# Mutating a nanobody against a Williamsia glutathione transferase

The target is a glutathione transferase from Williamsia, possibly one domain of it.

Target sequence: MNEKVFHIAFADDWEGAQRFGEYEVSTRGKTLDDVGYIHATTEDKICQTASTVYQDAGLPLVALVIDCQALRAAGGSIAWDDHEQQAAPHAQRPRIMGPLPVDSDVVEPHTLVETSPGEWILG

Starting nanobody, numbered sequentially from its first residue: QVQLVETGGGSVQAGDSLTLSCAASERLEDFYRVGWYRQVPGKEREPVAALSPYKDRTNYADSVEGRFTISRDNAKNTMYLRMSSLKPEDTAVYYCAAYRPGVGESRPFYWGQGTQVTVSS

The structures are computed, and so is each effect on binding, which is judged from how a structure prediction model rates the interface; nothing here is measured.

1. The first mutant carries Y54L in CDR2 and P108V in CDR3. In the starting design, the binder's Y54 packs against L32, D33, G98 and P99 of the target, while P108 rests on D12. According to the prediction, the Y54L and P108V mutant binds the target far worse than the starting design, which remains the working design. The model finds no reliable placement for this mutant, so there are no new contacts to compare. Leucine is greasy but lacks tyrosine's aromatic ring and hydroxyl, which may be part of the problem.

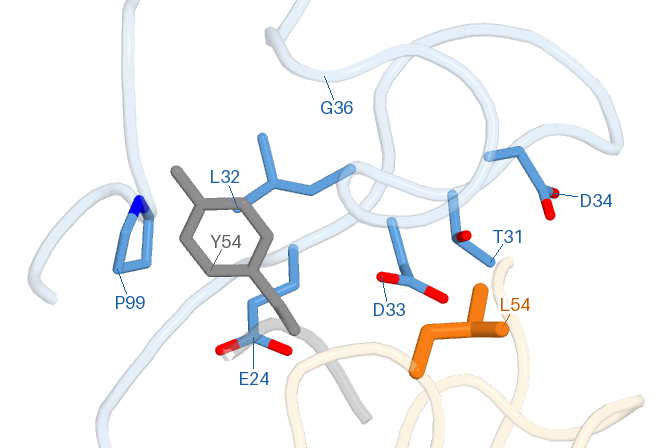
Y54L, with the old side chain in gray, the new one in orange and target residues, including L32, D33 and P99, in blue; the mutant is laid onto the earlier pose. Here and below, any dashes link polar atoms that lie close in one sampled model; the text follows the consensus of the predictions, so the two can differ.

2. The next mutant combines Y54G in CDR2 with G102A in CDR3. Y54 covers the same four target residues as before. G102 works through its backbone, which hydrogen-bonds to D13 and to the backbone of G29. In silico, the affinity of the Y54G and G102A mutant declines sharply relative to the working design, which is kept. Again the binding mode is unresolved. Glycine removes the whole tyrosine side chain, a plausible source of loss, but the pair leaves the share of G102A unknown.

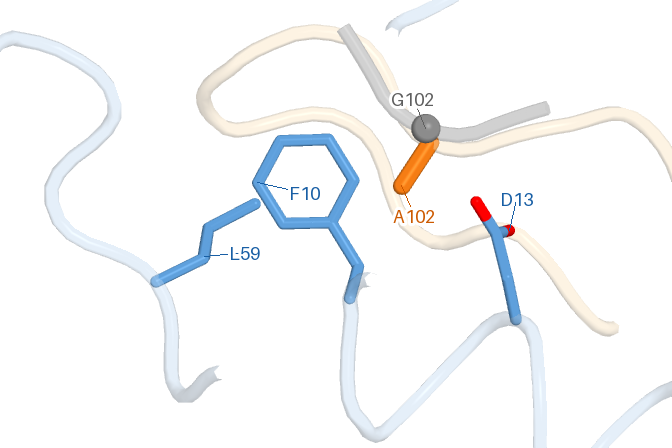
G102A beside target residues F10, D13 and L59.

3. This mutant changes two CDR3 residues, Y99H and G102L. Y99 packs on G16 and F20 of the target; G102 makes the two backbone hydrogen bonds just described. Re: Y99H and G102L on this binder — the mutant is predicted to bind the target more tightly, so both replacements enter the working design. H99 keeps G16 but gives up F20. L102 preserves both backbone hydrogen bonds and adds packing on F10, D12 and D13. The likely gain is leucine's nonpolar bulk against F10, though the two replacements are not tested apart.

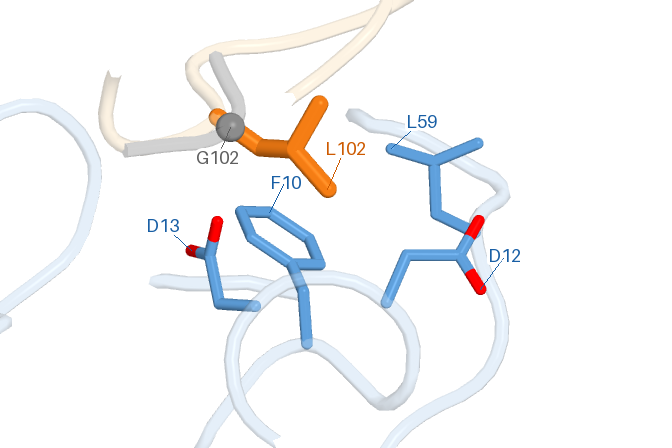
G102L beside target residues F10, D12, D13 and L59.

4. Here N59K in CDR2 joins F109D in CDR3. N59 only grazes E22 of the target, and F109 packs on R19. According to the prediction, the N59K and F109D mutant binds the target better than the working design, and both replacements are carried forward. K59 now hydrogen-bonds through its side chain to the backbone of F20, while D109 makes only slight contact with R19. Lysine's longer, polar side chain probably helps at position 59. Aspartate's charge is opposite to that of R19, but contact is so light that its contribution is unclear.

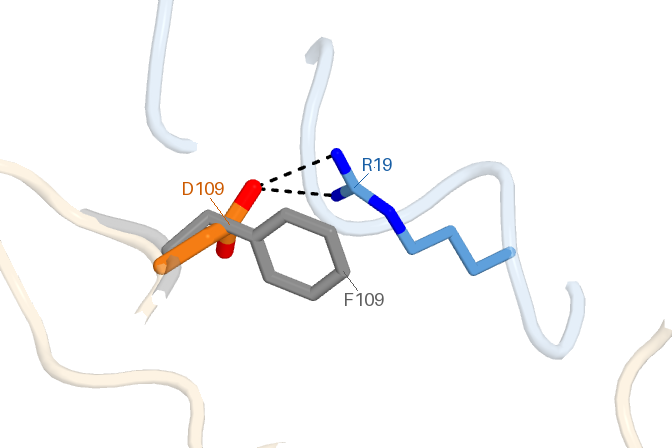
F109D beside target residue R19.

5. Two neighbors in CDR3 change together, P101R and L102K. P101 packs on V25, G29, K30 and T31 of the target; L102 packs on F10, D12 and D13 and keeps its backbone hydrogen bonds to D13 and G29. In silico, the affinity of the P101R and L102K mutant falls far below that of the working design, which stands. No dependable pose emerges. One likely difficulty is that arginine brings positive charge to a site beside K30, although L102K may also contribute.

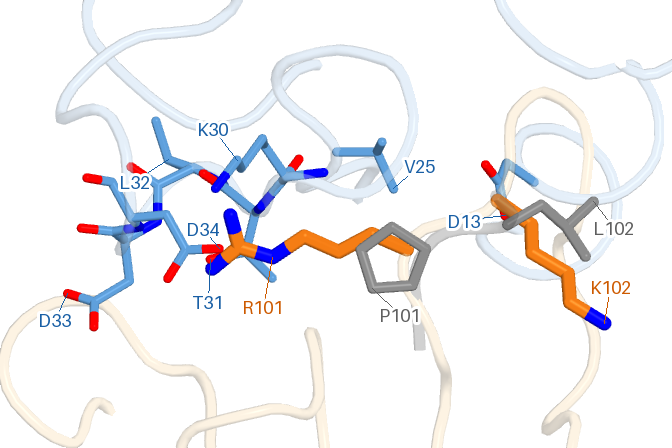
P101R and L102K near target residues D13, V25, K30 and T31, laid onto the earlier pose.

6. Both replacements in this mutant lie in CDR2: Y54L and R57K. Y54 still packs on L32, D33, G98 and P99, and R57 forms salt bridges with E22 and E24 of the target. Re: Y54L and R57K on this binder — the mutant is predicted to bind the target far more loosely, and neither replacement is kept. Its contacts cannot be read with confidence. Lysine retains arginine's positive charge, so loss of charge is not the explanation; the missing aromatic ring at position 54 is a likelier one.

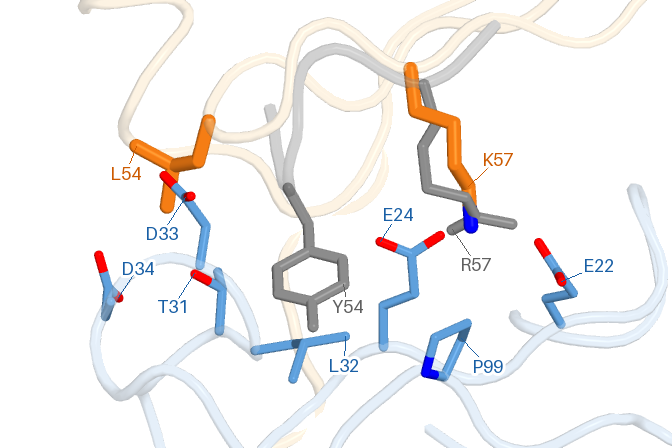
Y54L and R57K near target residues E22, E24, L32 and D33, laid onto the earlier pose.

7. Y54M in CDR2 is paired with P101H in CDR3. The old tyrosine packs on L32, D33, G98 and P99, and the old proline on V25, G29, K30 and T31. According to the prediction, the Y54M and P101H mutant binds the target far worse than the working design, which goes on unchanged. The model does not settle on how the mutant docks. Methionine is large and flexible but not aromatic, so bulk alone may not replace Y54. The effect of P101H cannot be separated.

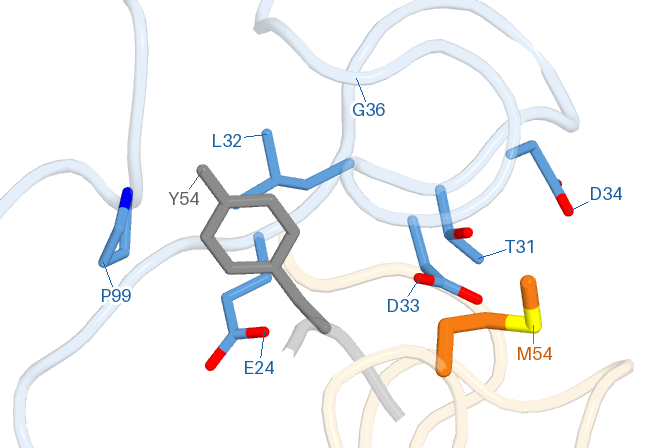
Y54M near target residues L32, D33 and P99, laid onto the earlier pose.

8. The CDR3 replacements L102F and D109R come together. L102 packs on F10, D12 and D13, with backbone hydrogen bonds to D13 and G29; D109 lightly touches R19. In silico, the affinity of the L102F and D109R mutant declines greatly relative to the working design, which is retained. F102 reaches L59 and keeps F10 and D12, but loses its packing on D13 and the hydrogen bond with G29. R109 grazes E15 and G16 instead of R19, and the binder's R33 no longer packs on F20. Phenylalanine's larger ring may disturb the fit around position 102.

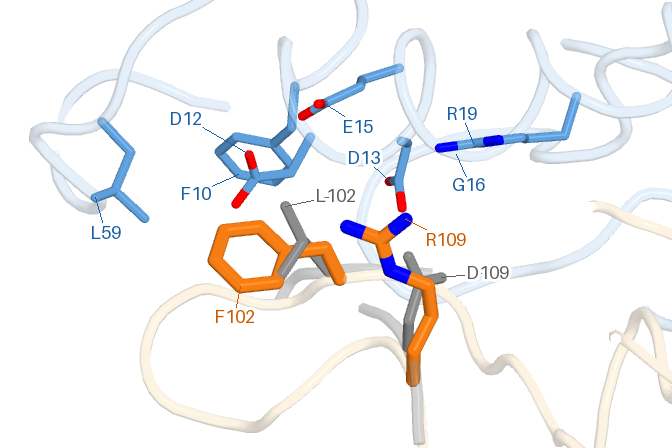
L102F and D109R near target residues F10, D13, E15, R19 and L59.

9. A50M in CDR2 accompanies L102Y in CDR3. A50 packs on F20 of the target, and L102 has the same contacts as before. Re: A50M and L102Y on this binder — the mutant is predicted to bind the target more loosely, so the working design does not change. M50 still packs on F20, and Y102 keeps every L102 contact while adding L59. Elsewhere, the binder loses Y32 against E24, Y37 against F20 and P53 against D33. The larger side chains may push other contacts away, but the pair does not show which one is responsible.

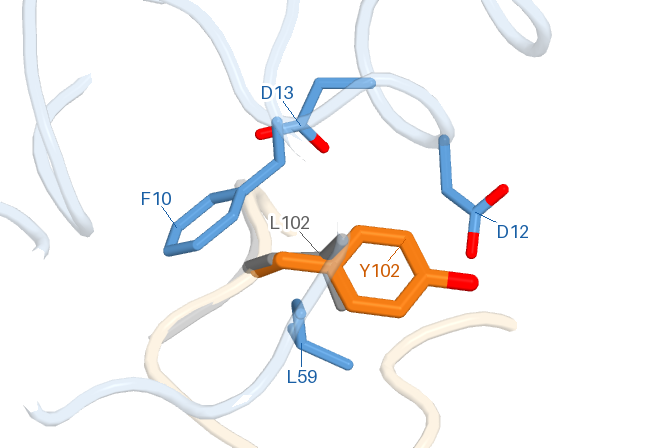
L102Y beside target residues F10, D12, D13 and L59.

10. This CDR3 mutant carries H99Y, which restores the original tyrosine, and G104I. In the current model H99 has no lasting contact with the target, and G104 only brushes A57 and L59. According to the prediction, the H99Y and G104I mutant binds the target far worse than the working design, which is kept. Y99 gains hydrogen bonds to D13 and the backbone of D12, plus packing on G16. I104 finds no stable contact, P101 loses K30, and V103 loses its backbone hydrogen bond to R28. Isoleucine's added bulk may disturb the loop, but this remains uncertain.

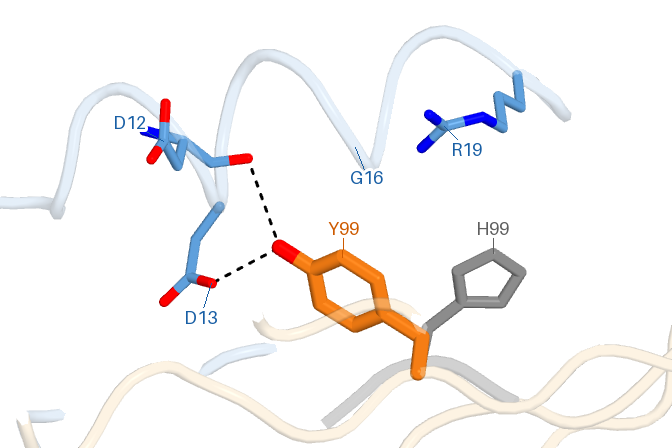
H99Y beside target residues D12, D13, G16 and R19.

11. Y32L in CDR1 is combined with Y54Q in CDR2. Y32 packs on E24, V25 and T31 of the target; Y54 packs on L32, D33, G98 and P99. In silico, the affinity of the Y32L and Y54Q mutant drops far below that of the working design, and both tyrosines stay. The interface is not confidently placed. Glutamine is polar but has no aromatic ring, so polarity alone may not stand in for Y54. Y32L is not isolated.

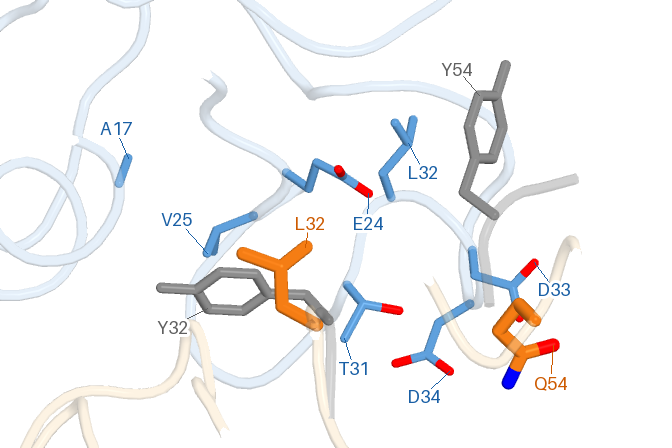
Y54Q and Y32L near target residues E24, V25, L32 and D33, laid onto the earlier pose.

12. Y54L and P108V return, now on a working design that also contains K59, H99, L102 and D109. Y54 keeps its four packing partners, while P108 makes only faint contact with D12 and D13. Re: Y54L and P108V on this binder — the mutant is predicted to bind the target far more loosely, and the replacements are dropped. Once more there is no trustworthy pose. The changed surroundings do not rescue the pair, which again fits a need for the aromatic ring at position 54.

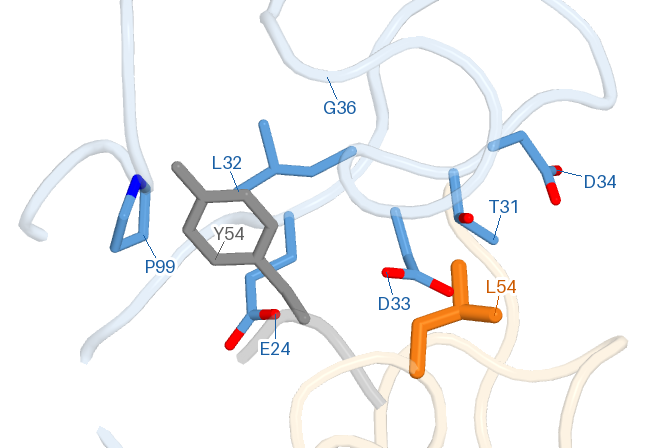
Y54L near target residues L32, D33 and P99, laid onto the earlier pose.

13. Y32T in CDR1 is paired with V103I in CDR3. Y32 packs on E24, V25 and T31, and V103 hydrogen-bonds through its backbone to R28 of the target. According to the prediction, the Y32T and V103I mutant binds the target better than the working design, so both replacements are adopted. T32 still packs on the same three residues. I103 keeps the hydrogen bond and adds packing on G29, while H99 gains a hydrogen bond to D13. Isoleucine's slightly larger nonpolar side chain probably accounts for the G29 contact, but the overall gain belongs to the pair.

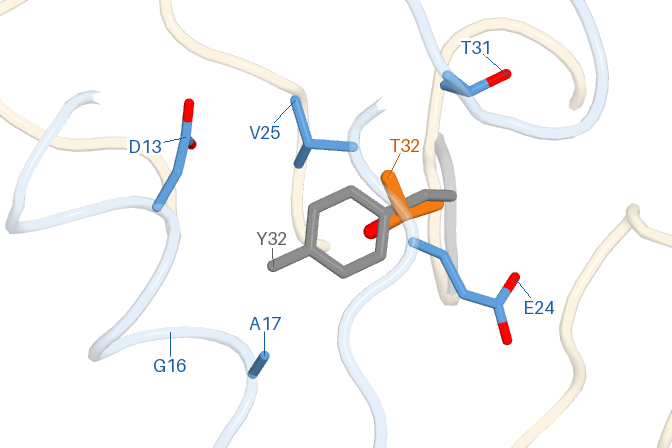
Y32T near target residues E24, V25 and T31.

14. R33K in CDR1 comes with S52R in CDR2. R33 hydrogen-bonds through its side chain to the backbone of G16 and packs on F20; S52 hydrogen-bonds to E24. In silico, the affinity of the R33K and S52R mutant declines heavily relative to the working design, which holds. The new contacts are unresolved. Arginine's charge could suit E24, so size is a likelier objection to S52R, but R33K may matter as much.

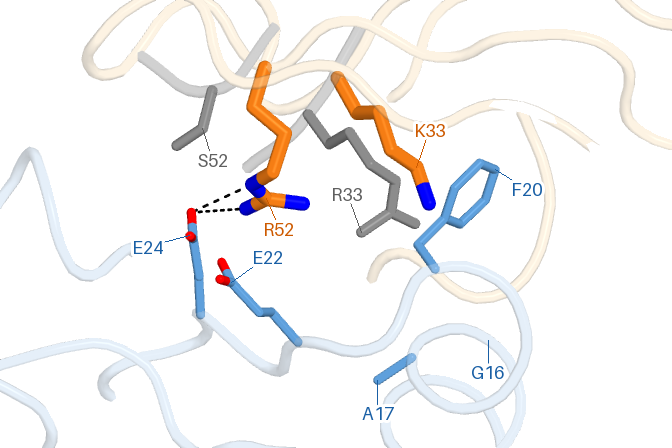
R33K and S52R near target residues G16, F20, E22 and E24.

15. R33Y in CDR1 is joined by K59M in CDR2. R33 has the contacts just described, and K59 hydrogen-bonds to the backbone of F20 while packing on its side chain. Re: R33Y and K59M on this binder — the mutant is predicted to bind the target far more loosely, and the working design keeps R33 and K59. No clear pose is available. Methionine's side chain cannot replace lysine's hydrogen bond, a likely cost, though R33Y is changed at the same time.

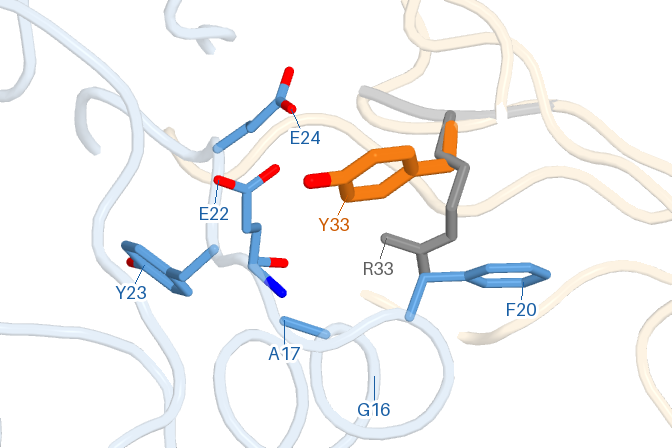
R33Y near target residues G16, F20, E22 and E24, laid onto the earlier pose.

The best design overall is the mutant from paragraph 13. It carries Y32T, N59K, Y99H, G102L, V103I and F109D, and is predicted to bind far better than the starting nanobody.

Final sequence: QVQLVETGGGSVQAGDSLTLSCAASERLEDFTRVGWYRQVPGKEREPVAALSPYKDRTKYADSVEGRFTISRDNAKNTMYLRMSSLKPEDTAVYYCAAHRPLIGESRPDYWGQGTQVTVSS

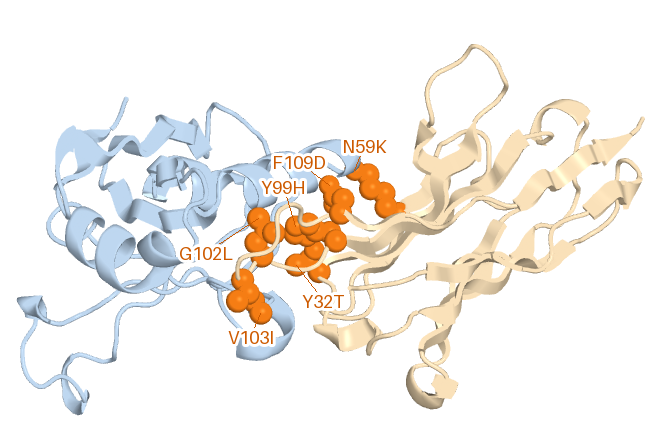
The whole final complex, with the target in pale blue, the nanobody in pale orange and the side chains that differ from the start as orange spheres.

What this target wants, as far as the predictions show, begins with an aromatic side chain at binder position 54, against L32, D33, G98 and P99. Leucine, methionine, glutamine and glycine all accompany large predicted losses there, though always beside a second replacement. The acidic patch at E22 and E24 favors the positive charge of R57 and the small, polar S52. Nearby, R33 and K59 supply side-chain hydrogen bonds to the backbones of G16 and F20.

In CDR3, the predictions favor a medium-sized nonpolar residue at 102, where leucine meets F10 and D13 while its backbone holds D13 and G29. Lysine, phenylalanine and tyrosine all come with losses, but none is tested alone. Proline at 101 looks worth keeping against V25, G29, K30 and T31, and isoleucine at 103 adds contact with G29. Histidine at 99 and aspartate at 109 belong to favored pairs, so their own value is less certain. Threonine at 32 shows that tyrosine is not essential there.

The predictions advise against giving up Y54, adding bulk at 50 or 104, or placing arginine at 52, 101 or 109. Apart from Y54, where the evidence repeats, these cautions rest on one paired test each and call for single replacements to confirm them.